Designing a minibinder against Mycoplasma RbfA

The target is 30S ribosome-binding factor RbfA from an unclassified Mycoplasma.

Target sequence: MRIKMPLSVNHKRKESLYFQALARILHEQTKGPLLRKITLTGAKLSGDASHLELHYTTLSQKIKTEQALQKAVPFLRSRLAREVNPRLVPQLVFKFDTSLERGIKIDAILENLRKK

Starting binder: MSEEQEEEILLQAALLRAIFEQARKEGDIEKRRNAAYVPLENASGRPIPVEIKFTPGDSTEEIYEKLKAAFEAVEQ

This is the structural model for those sequences.
């Protein structure tokens, strides 16, 4: 059994380690073209470390990317376990980052970029 | 760097800025770090994650320069 650290410090460190590790796994260790183009924009580890919520965006097809992520979860969990060696490997919950849809239309952003 | 690469990097910068600005307005600090991991290709053509830290108030141009610098560093 691994020695437990204080929750607040260990929790934030573990969350950071998971976030970074999944970025490496997605970008360096997958072969799916949709997975390799994912940008990770956030991570939240549940209080009991049983679930890791990952926020992402992509310039590719949203539905197909979500489907590819779901199919890849067992692989991603296996690689995460190897890289971080946690006592419990969290369940992965991928959520498309909807901040843009709530605030600013992507077309307006693209139009402003093309004027410069 | 090609014109297409510049446009893609600029688009990514604009998307990141919009995402982090909206999250900041909503007070969503528990779900958000001021960083993203962007897939950039190294000299061998293999994508690698690059951490791009967002400072509140960063413009799209400032984030673009961070991405461009990271892309140039990966090209070595």
């Amino acid at each position: 059994m691994r020695i437990k650290m204080p929750l607040s410090v260990n929790h934030k460190r573990k969350e950071s380690l998971y976030f970074q590790a999944l970025a490496r796994i997605l970008h360096e260790q997958t072969k799916g073209p949709l997975l390799r183009k994912i940008t990770l924009t956030g991570a939240k580890l549940s209080g009991d470390a049983s679930h890791l919520e990952l926020h992402y965006t992509t310039l590719s097809q949203k539905i197909k990317t979500e489907q590819a992520l779901q199919k890849a979860v067992p692989f991603l969990r296996s690689r995460l376990a190897r890289e971080v060696n946690p006592r419990l490997v969290p369940q992965l919950v991928f959520k498309f980052d909807t901040s843009l849809e709530r605030g600013i239309k992507i077309d307006a952003i693209l139009e402003n970029l093309r004027k410069k | 760097m090609s014109e297409e690469q510049e446009e893609e990097i600029l688009l990514q910068a604009a998307l990141l800025r919009a995402i982090f600005e909206q999250a900041r307005k909503e007070g969503d600090i528990e779900k958000r770090r001021n960083a993203a991991y962007v897939p950039l290709e190294n000299a061998s053509g293999r994508p690698i994650p690059v951490e791009i830290k967002f400072t509140p108030g960063d413009s799209t141009e400032e984030i673009y320069e961070k991405l461009k610098a990271a892309f140039e560093a990966v090209e070595q």

None of these binders has been made or tested, so every structure and binding effect here is a prediction.

Predicted affinity following Arg17→Phe and Thr60→Ala is about the same as for the starting binder. Arg17 has no stable contact, whereas Phe17 rests on the target's Ile109, and Ala60 sits closer to target Leu113 than threonine does. These hydrophobic additions apparently add little, and the starting binder stays the running best.

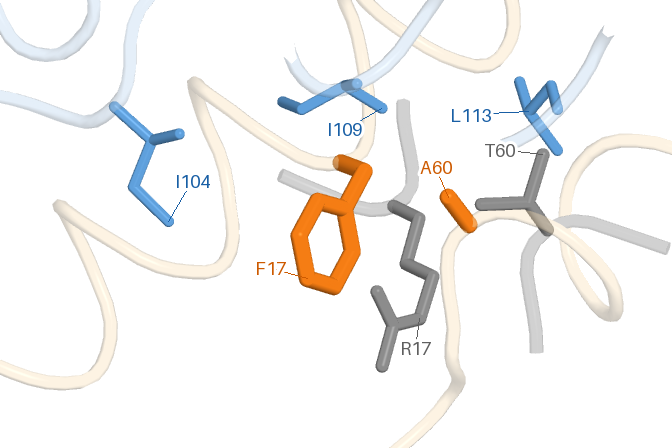
Thr60→Ala and Arg17→Phe near target Ile104, Ile109 and Leu113, with old side chains gray, new ones orange and target residues blue. Throughout, dashed lines are the polar contacts of just the one model drawn; the text goes by what most predictions agree on, which may be fewer bonds.

According to the prediction, the variant with Gln12→His, Glu30→Val and Asn34→Arg binds better than the running best, so all three swaps carry forward. Glu30, in a binder loop, only grazes target Lys44, while valine settles against the strand residues Gly42, Ala43, Lys44 and His55. A compact nonpolar group plausibly suits that surface. His12 also meets target Leu59 more fully than glutamine does, and position 34 stays uninvolved, so the credit may be shared.

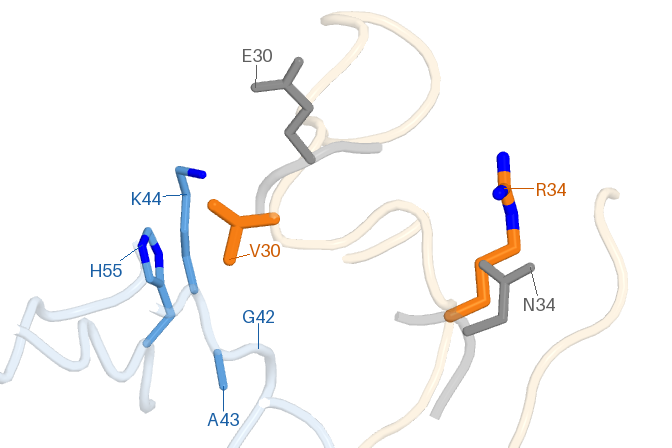
Glu30→Val and Asn34→Arg, with target Gly42, Ala43, Lys44 and His55.

The design with Ala18→Pro, Ile19→Leu and Gln22→Glu, all in the first helix, is predicted to match the running best and is not kept. Pro18 reaches target Ile104, Leu19 trades Thr57 and Leu100 for Thr41 and Asp97, and Glu22 replaces broader packing with a hydrogen bond to Ser99. The binder's Glu26 loses its salt bridge to target Arg102. Gains and losses may simply cancel.

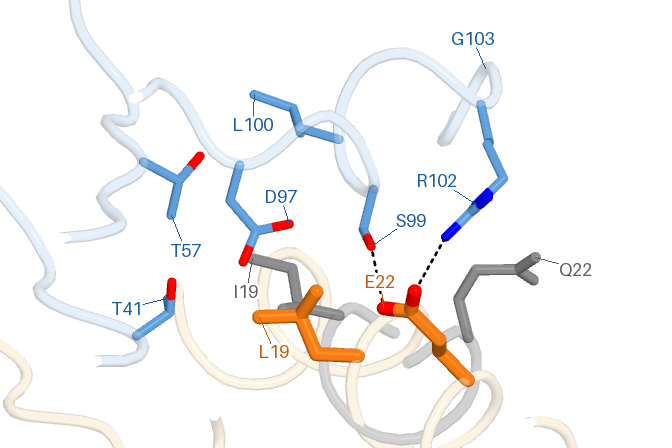
Ile19→Leu and Gln22→Glu, with target Thr41, Thr57, Asp97, Ser99, Leu100 and Arg102.

It seems that Phe20→Ala and Pro49→Tyr, placed in the running best, are unfavorable to predicted binding. Alanine gives up the ring's contact with target Thr41. Pro49, on the second strand, lies against Ala23, Arg24, His27 and Glu28 of a target helix; tyrosine hydrogen-bonds to the Ile38 backbone but leaves Arg24 and Glu28. Lost packing at either site could be responsible.

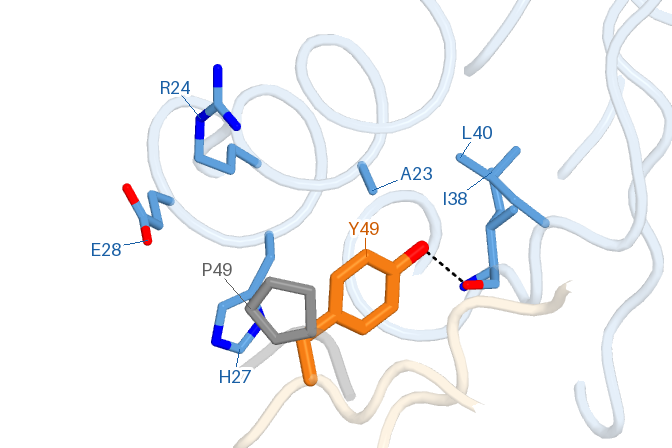
Pro49→Tyr, with target Ala23, Arg24, His27, Glu28 and Ile38.

If Ala18→Ile and Ala35→Val are introduced, binding is expected to improve greatly, and this design becomes the running best. Ala18 scarcely reaches target Leu100, but isoleucine spans Leu100, Gly103 and Ile104. On the first strand, Val35 turns a glancing contact with target Phe19 into real packing, and nearby Arg33 gains a hydrogen bond to the target's Lys12 backbone. Both swaps probably fill hydrophobic space that alanine leaves open, though their shares can't be separated.

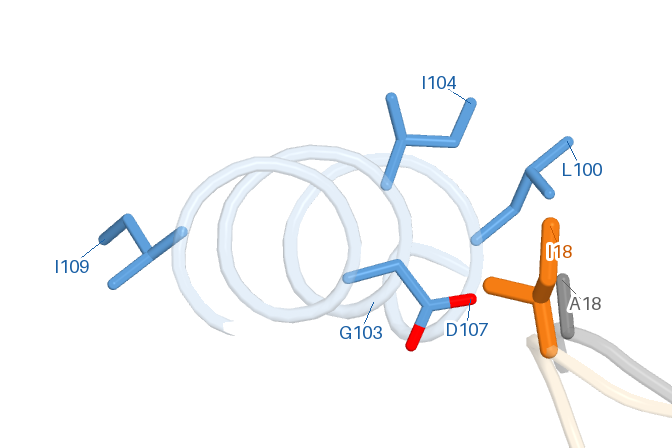
Ala18→Ile, with target Leu100, Gly103 and Ile104.

Predicted affinity following Leu10→Ile, Leu15→Glu and Tyr37→Leu falls far below the running best. Before the swaps, Leu10 has no lasting contact, Leu15 lies on target Leu59 and Leu100, and Tyr37 covers Phe19, Gln20 and Ala23. The variant has no reliable bound model, so its contacts can't be read, but a charge between leucines is a reasonable suspect.

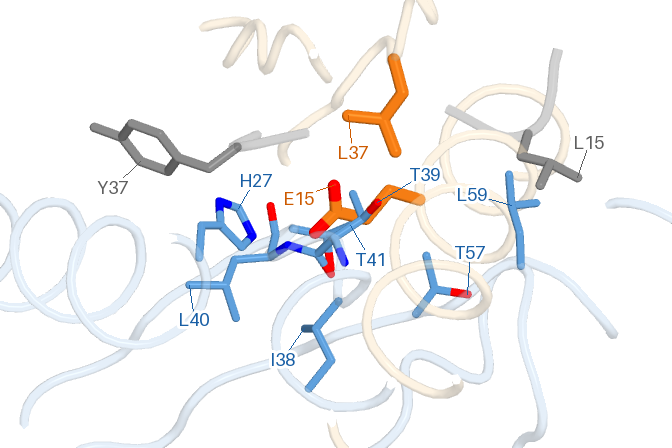
Tyr37→Leu and Leu15→Glu overlaid on the earlier design's pose, with target His27, Leu40, Thr57 and Leu59.

The variant with Leu15→Glu and Thr60→Ala is predicted to bind worse than the running best. Glu15 still lies against target Leu59 and Leu100, where a carboxylate likely pays for shedding water. Ala60 again picks up Leu113, and the binder's Glu7 gains a salt bridge to target Arg114, without rescuing it. Since Thr60→Ala was part of a neutral design earlier, Glu15 is the likelier cause.

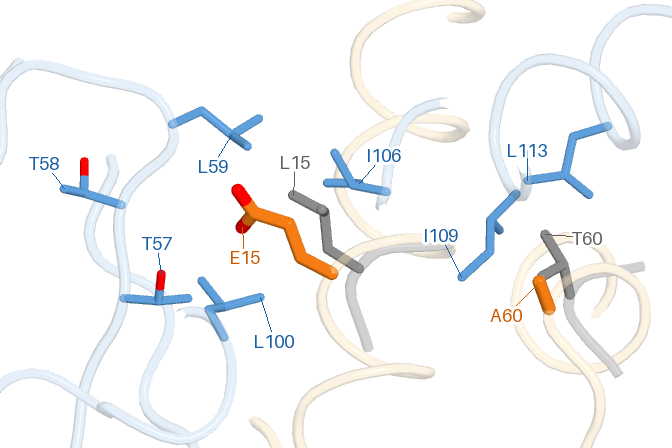
Leu15→Glu and Thr60→Ala, with target Leu59, Leu100, Ile109 and Leu113.

The binder with Ile19→Asp and Gln22→Tyr is expected to underperform the running best by a wide margin. Ile19 normally rests on target Thr57 and Leu100, and Gln22 on Ser99, Arg102 and Gly103. No dependable pose emerges for the variant. Aspartate may be too polar for its site, or tyrosine too bulky.

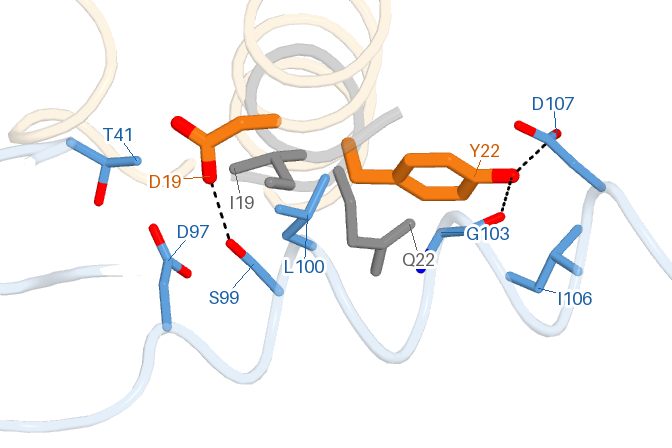
Ile19→Asp and Gln22→Tyr, with target Thr41, Asp97, Ser99, Leu100 and Gly103.

Placing Val30→Tyr and Val38→Gln in the running best appears highly unfavorable to predicted binding. Again the binder can't be positioned with confidence. Tyrosine may not fit where valine sits against target Gly42, Ala43, Lys44 and His55. Val38 only brushes target His27 and Thr39, but glutamine could make the binder's strand less stable.

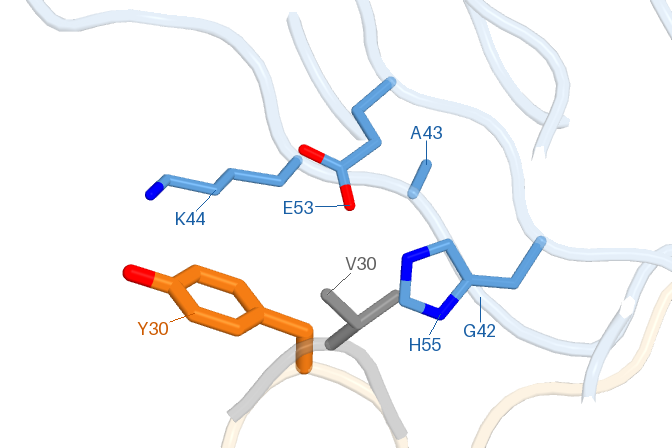
Val30→Tyr, with target Gly42, Ala43, Lys44, Glu53 and His55.

If Leu11→Lys, Tyr37→Leu and Ile48→Val go in, modelled binding weakens sharply. Position 11, in the first helix, leaves target Leu59 for Leu113. Leu37 retains tyrosine's packing partners and its backbone hydrogen bond to target Leu40, while position 48 stays marginal. Losing the leucine pair or the broad aromatic surface could matter, but the contacts don't account for so large a drop.

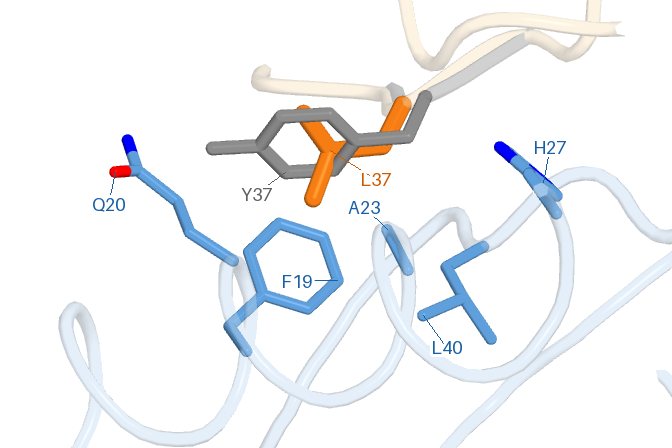
Tyr37→Leu, with target Phe19, Gln20, Ala23, His27 and Leu40.

Computed affinity following Leu10→Ile, Ile29→Leu and Tyr37→Leu decreases relative to the running best. Position 10 remains uninvolved, loop residue 29 loses target Lys44, and the binder's Ile18 loses target Ile104. Leu37 again keeps its partners. Every design containing it does worse, which suggests the ring is useful, although that swap is never tested alone.

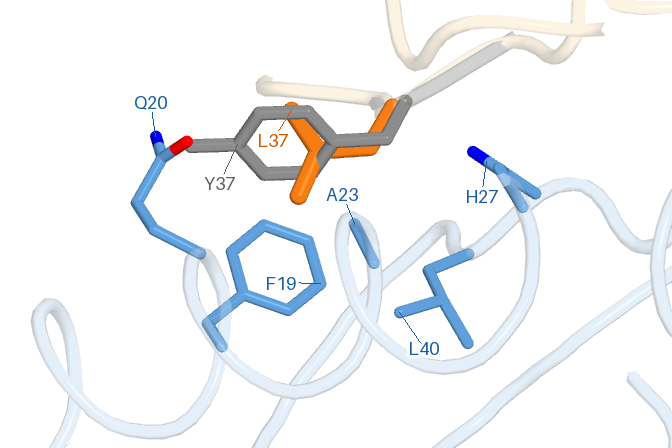
Tyr37→Leu beside target Phe19, Gln20, Ala23, His27 and Leu40.

According to the prediction, the Leu16→Ile, Val35→Ser variant binds worse than the running best. Position 16 is peripheral with either side chain. Serine merely skims target Phe19, much as the original alanine does, and the binder's Arg33 loses its hydrogen bonds to target Lys12 and Ser16. This fits the idea that valine both covers the aromatic ring and steadies the neighboring loop.

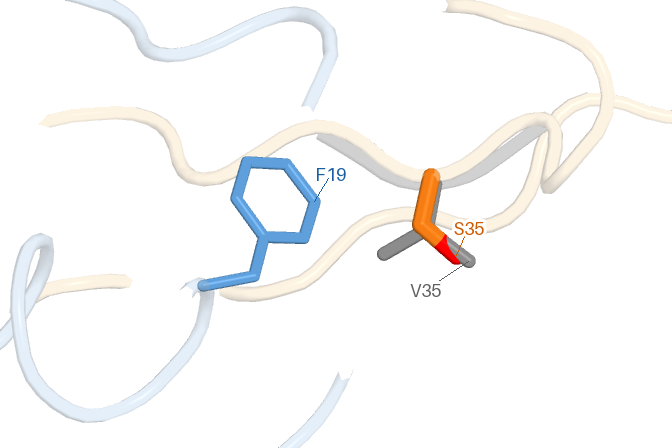
Val35→Ser, with target Phe19.

The design with Leu15→Ala, Phe20→Tyr and Ala23→Thr falls far short of the running best in the prediction. Ala15 keeps target Leu100 but no longer reaches Leu59, and Tyr20 has only a faint contact with Thr41, where phenylalanine packs properly. Position 23 just grazes target Ser99 either way. Thinner nonpolar packing along the first helix is the likely cost.

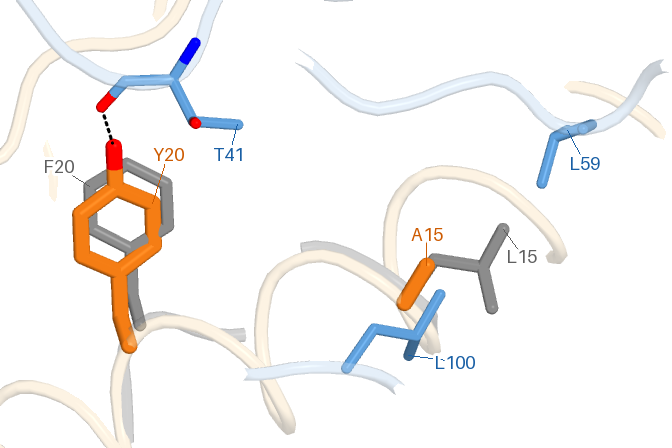
Leu15→Ala and Phe20→Tyr, with target Thr41, Leu59 and Leu100.

Together, Glu26→Lys, Lys31→Glu and Ala36→Ile look very unfavorable to predicted binding. In the running best, Glu26 forms a salt bridge with target Arg102, while Lys31 forms one with Asp97, hydrogen-bonds to His55 and leans on Thr41. Both reversed residues lose their contacts, presumably because like charges now repel, and the binder shifts on the target. Position 36 remains at the fringe.

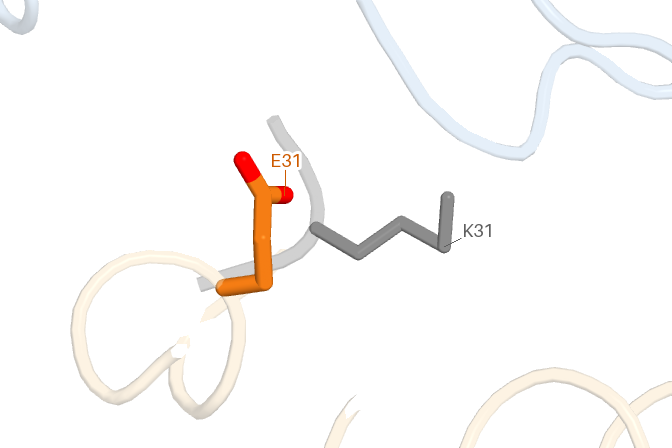
Lys31→Glu, with the old binder overlaid on the new pose and no target residue near enough to draw.

With His12→Arg, Leu15→His and Ile18→Ala introduced, binding is predicted to weaken. Arg12 loosens the contact with target Leu59. His15 still touches Leu59 and Leu100 but is more polar than leucine, and Ala18 keeps Ile104 while giving up Leu100 and Gly103. Each swap plausibly erodes the fit of the first helix.

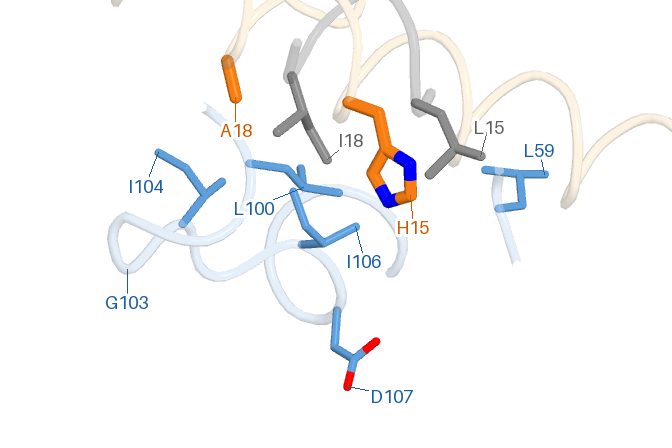
Leu15→His and Ile18→Ala, with target Leu59, Leu100, Gly103 and Ile104.

Predicted affinity following Phe20→Lys and Val30→Ser drops steeply from the running best. Lys20 abandons target Thr41, and Ser30 holds none of valine's contacts with Gly42, Ala43, Lys44 and His55. The binder's Ile29 and Lys31 also lose packing, suggesting that these nonpolar side chains help seat the whole loop.

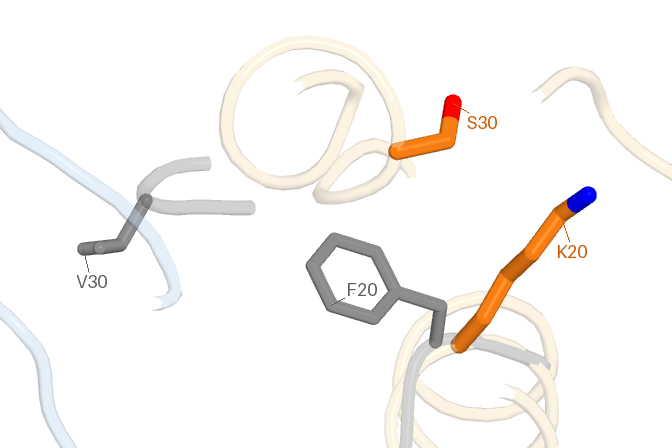
Val30→Ser and Phe20→Lys, with the old binder overlaid on the new pose and no target residue within drawing range.

The Val30→Met, Pro49→His variant is modelled as binding worse than the running best. Methionine keeps valine's partners and adds target Glu53, while histidine keeps proline's and adds a hydrogen bond to Glu28. The binder's Lys31 loses packing on target Asp97, but otherwise the contacts explain little. The more rigid originals may simply be cheaper to hold in place.

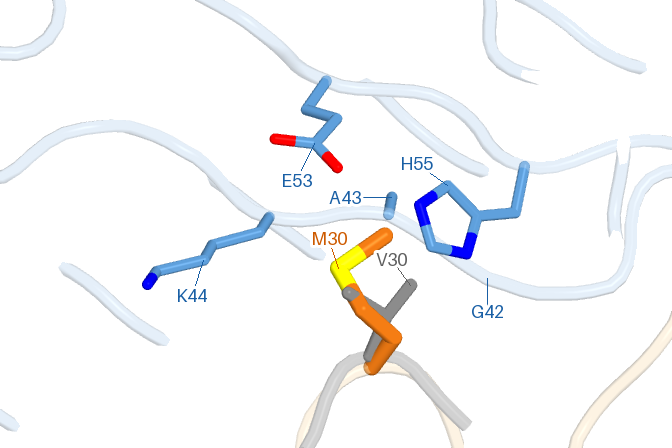
Val30→Met, with target Gly42, Ala43, Lys44, Glu53 and His55.

The best design overall carries Gln12→His, Ala18→Ile, Glu30→Val, Asn34→Arg and Ala35→Val. It is predicted to bind far better than the starting binder, with a confidently modelled interface.

Final binder: MSEEQEEEILLHAALLRIIFEQARKEGDIVKRRRVAYVPLENASGRPIPVEIKFTPGDSTEEIYEKLKAAFEAVEQ

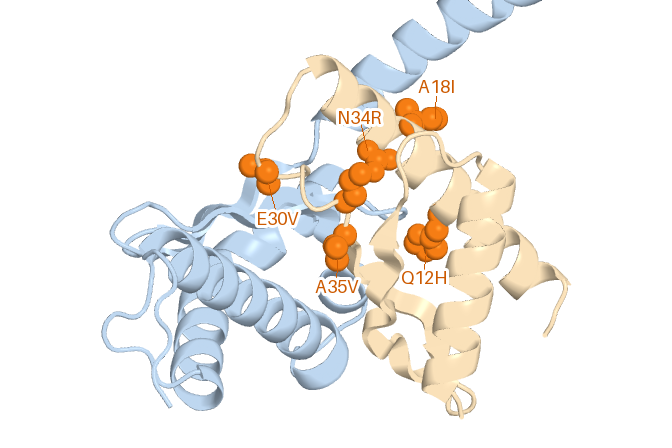
The final complex, with the target pale blue, the binder pale orange and side chains that differ from the start as orange spheres.

The predictions favor a mostly nonpolar face on the binder's first helix: Leu11, His12 and Leu15 around target Leu59, Ile18 across Leu100, Gly103 and Ile104, Ile19 on Thr57 and Leu100, and Phe20 on Thr41. In the loop they favor a compact hydrophobic Val30 against the target's Gly42 to Lys44 and His55, with an acid at binder position 26 for target Arg102 and a base at 31 for Asp97. On the strands they favor Val35 and aromatic Tyr37 over target Phe19, with Tyr37 pairing its backbone to Leu40, and Pro49 against the helix around His27.

They disfavor charges at binder positions 11, 15, 19 and 20, reversed charges at 26 and 31, smaller side chains at 15, 18, 20 and 35, and larger or polar ones at 30. Added contacts toward target Ile109 and Leu113 bring no evident benefit. Since the swaps all come in groups, these preferences are inferences, strongest where several designs agree, as at positions 15, 20 and 30.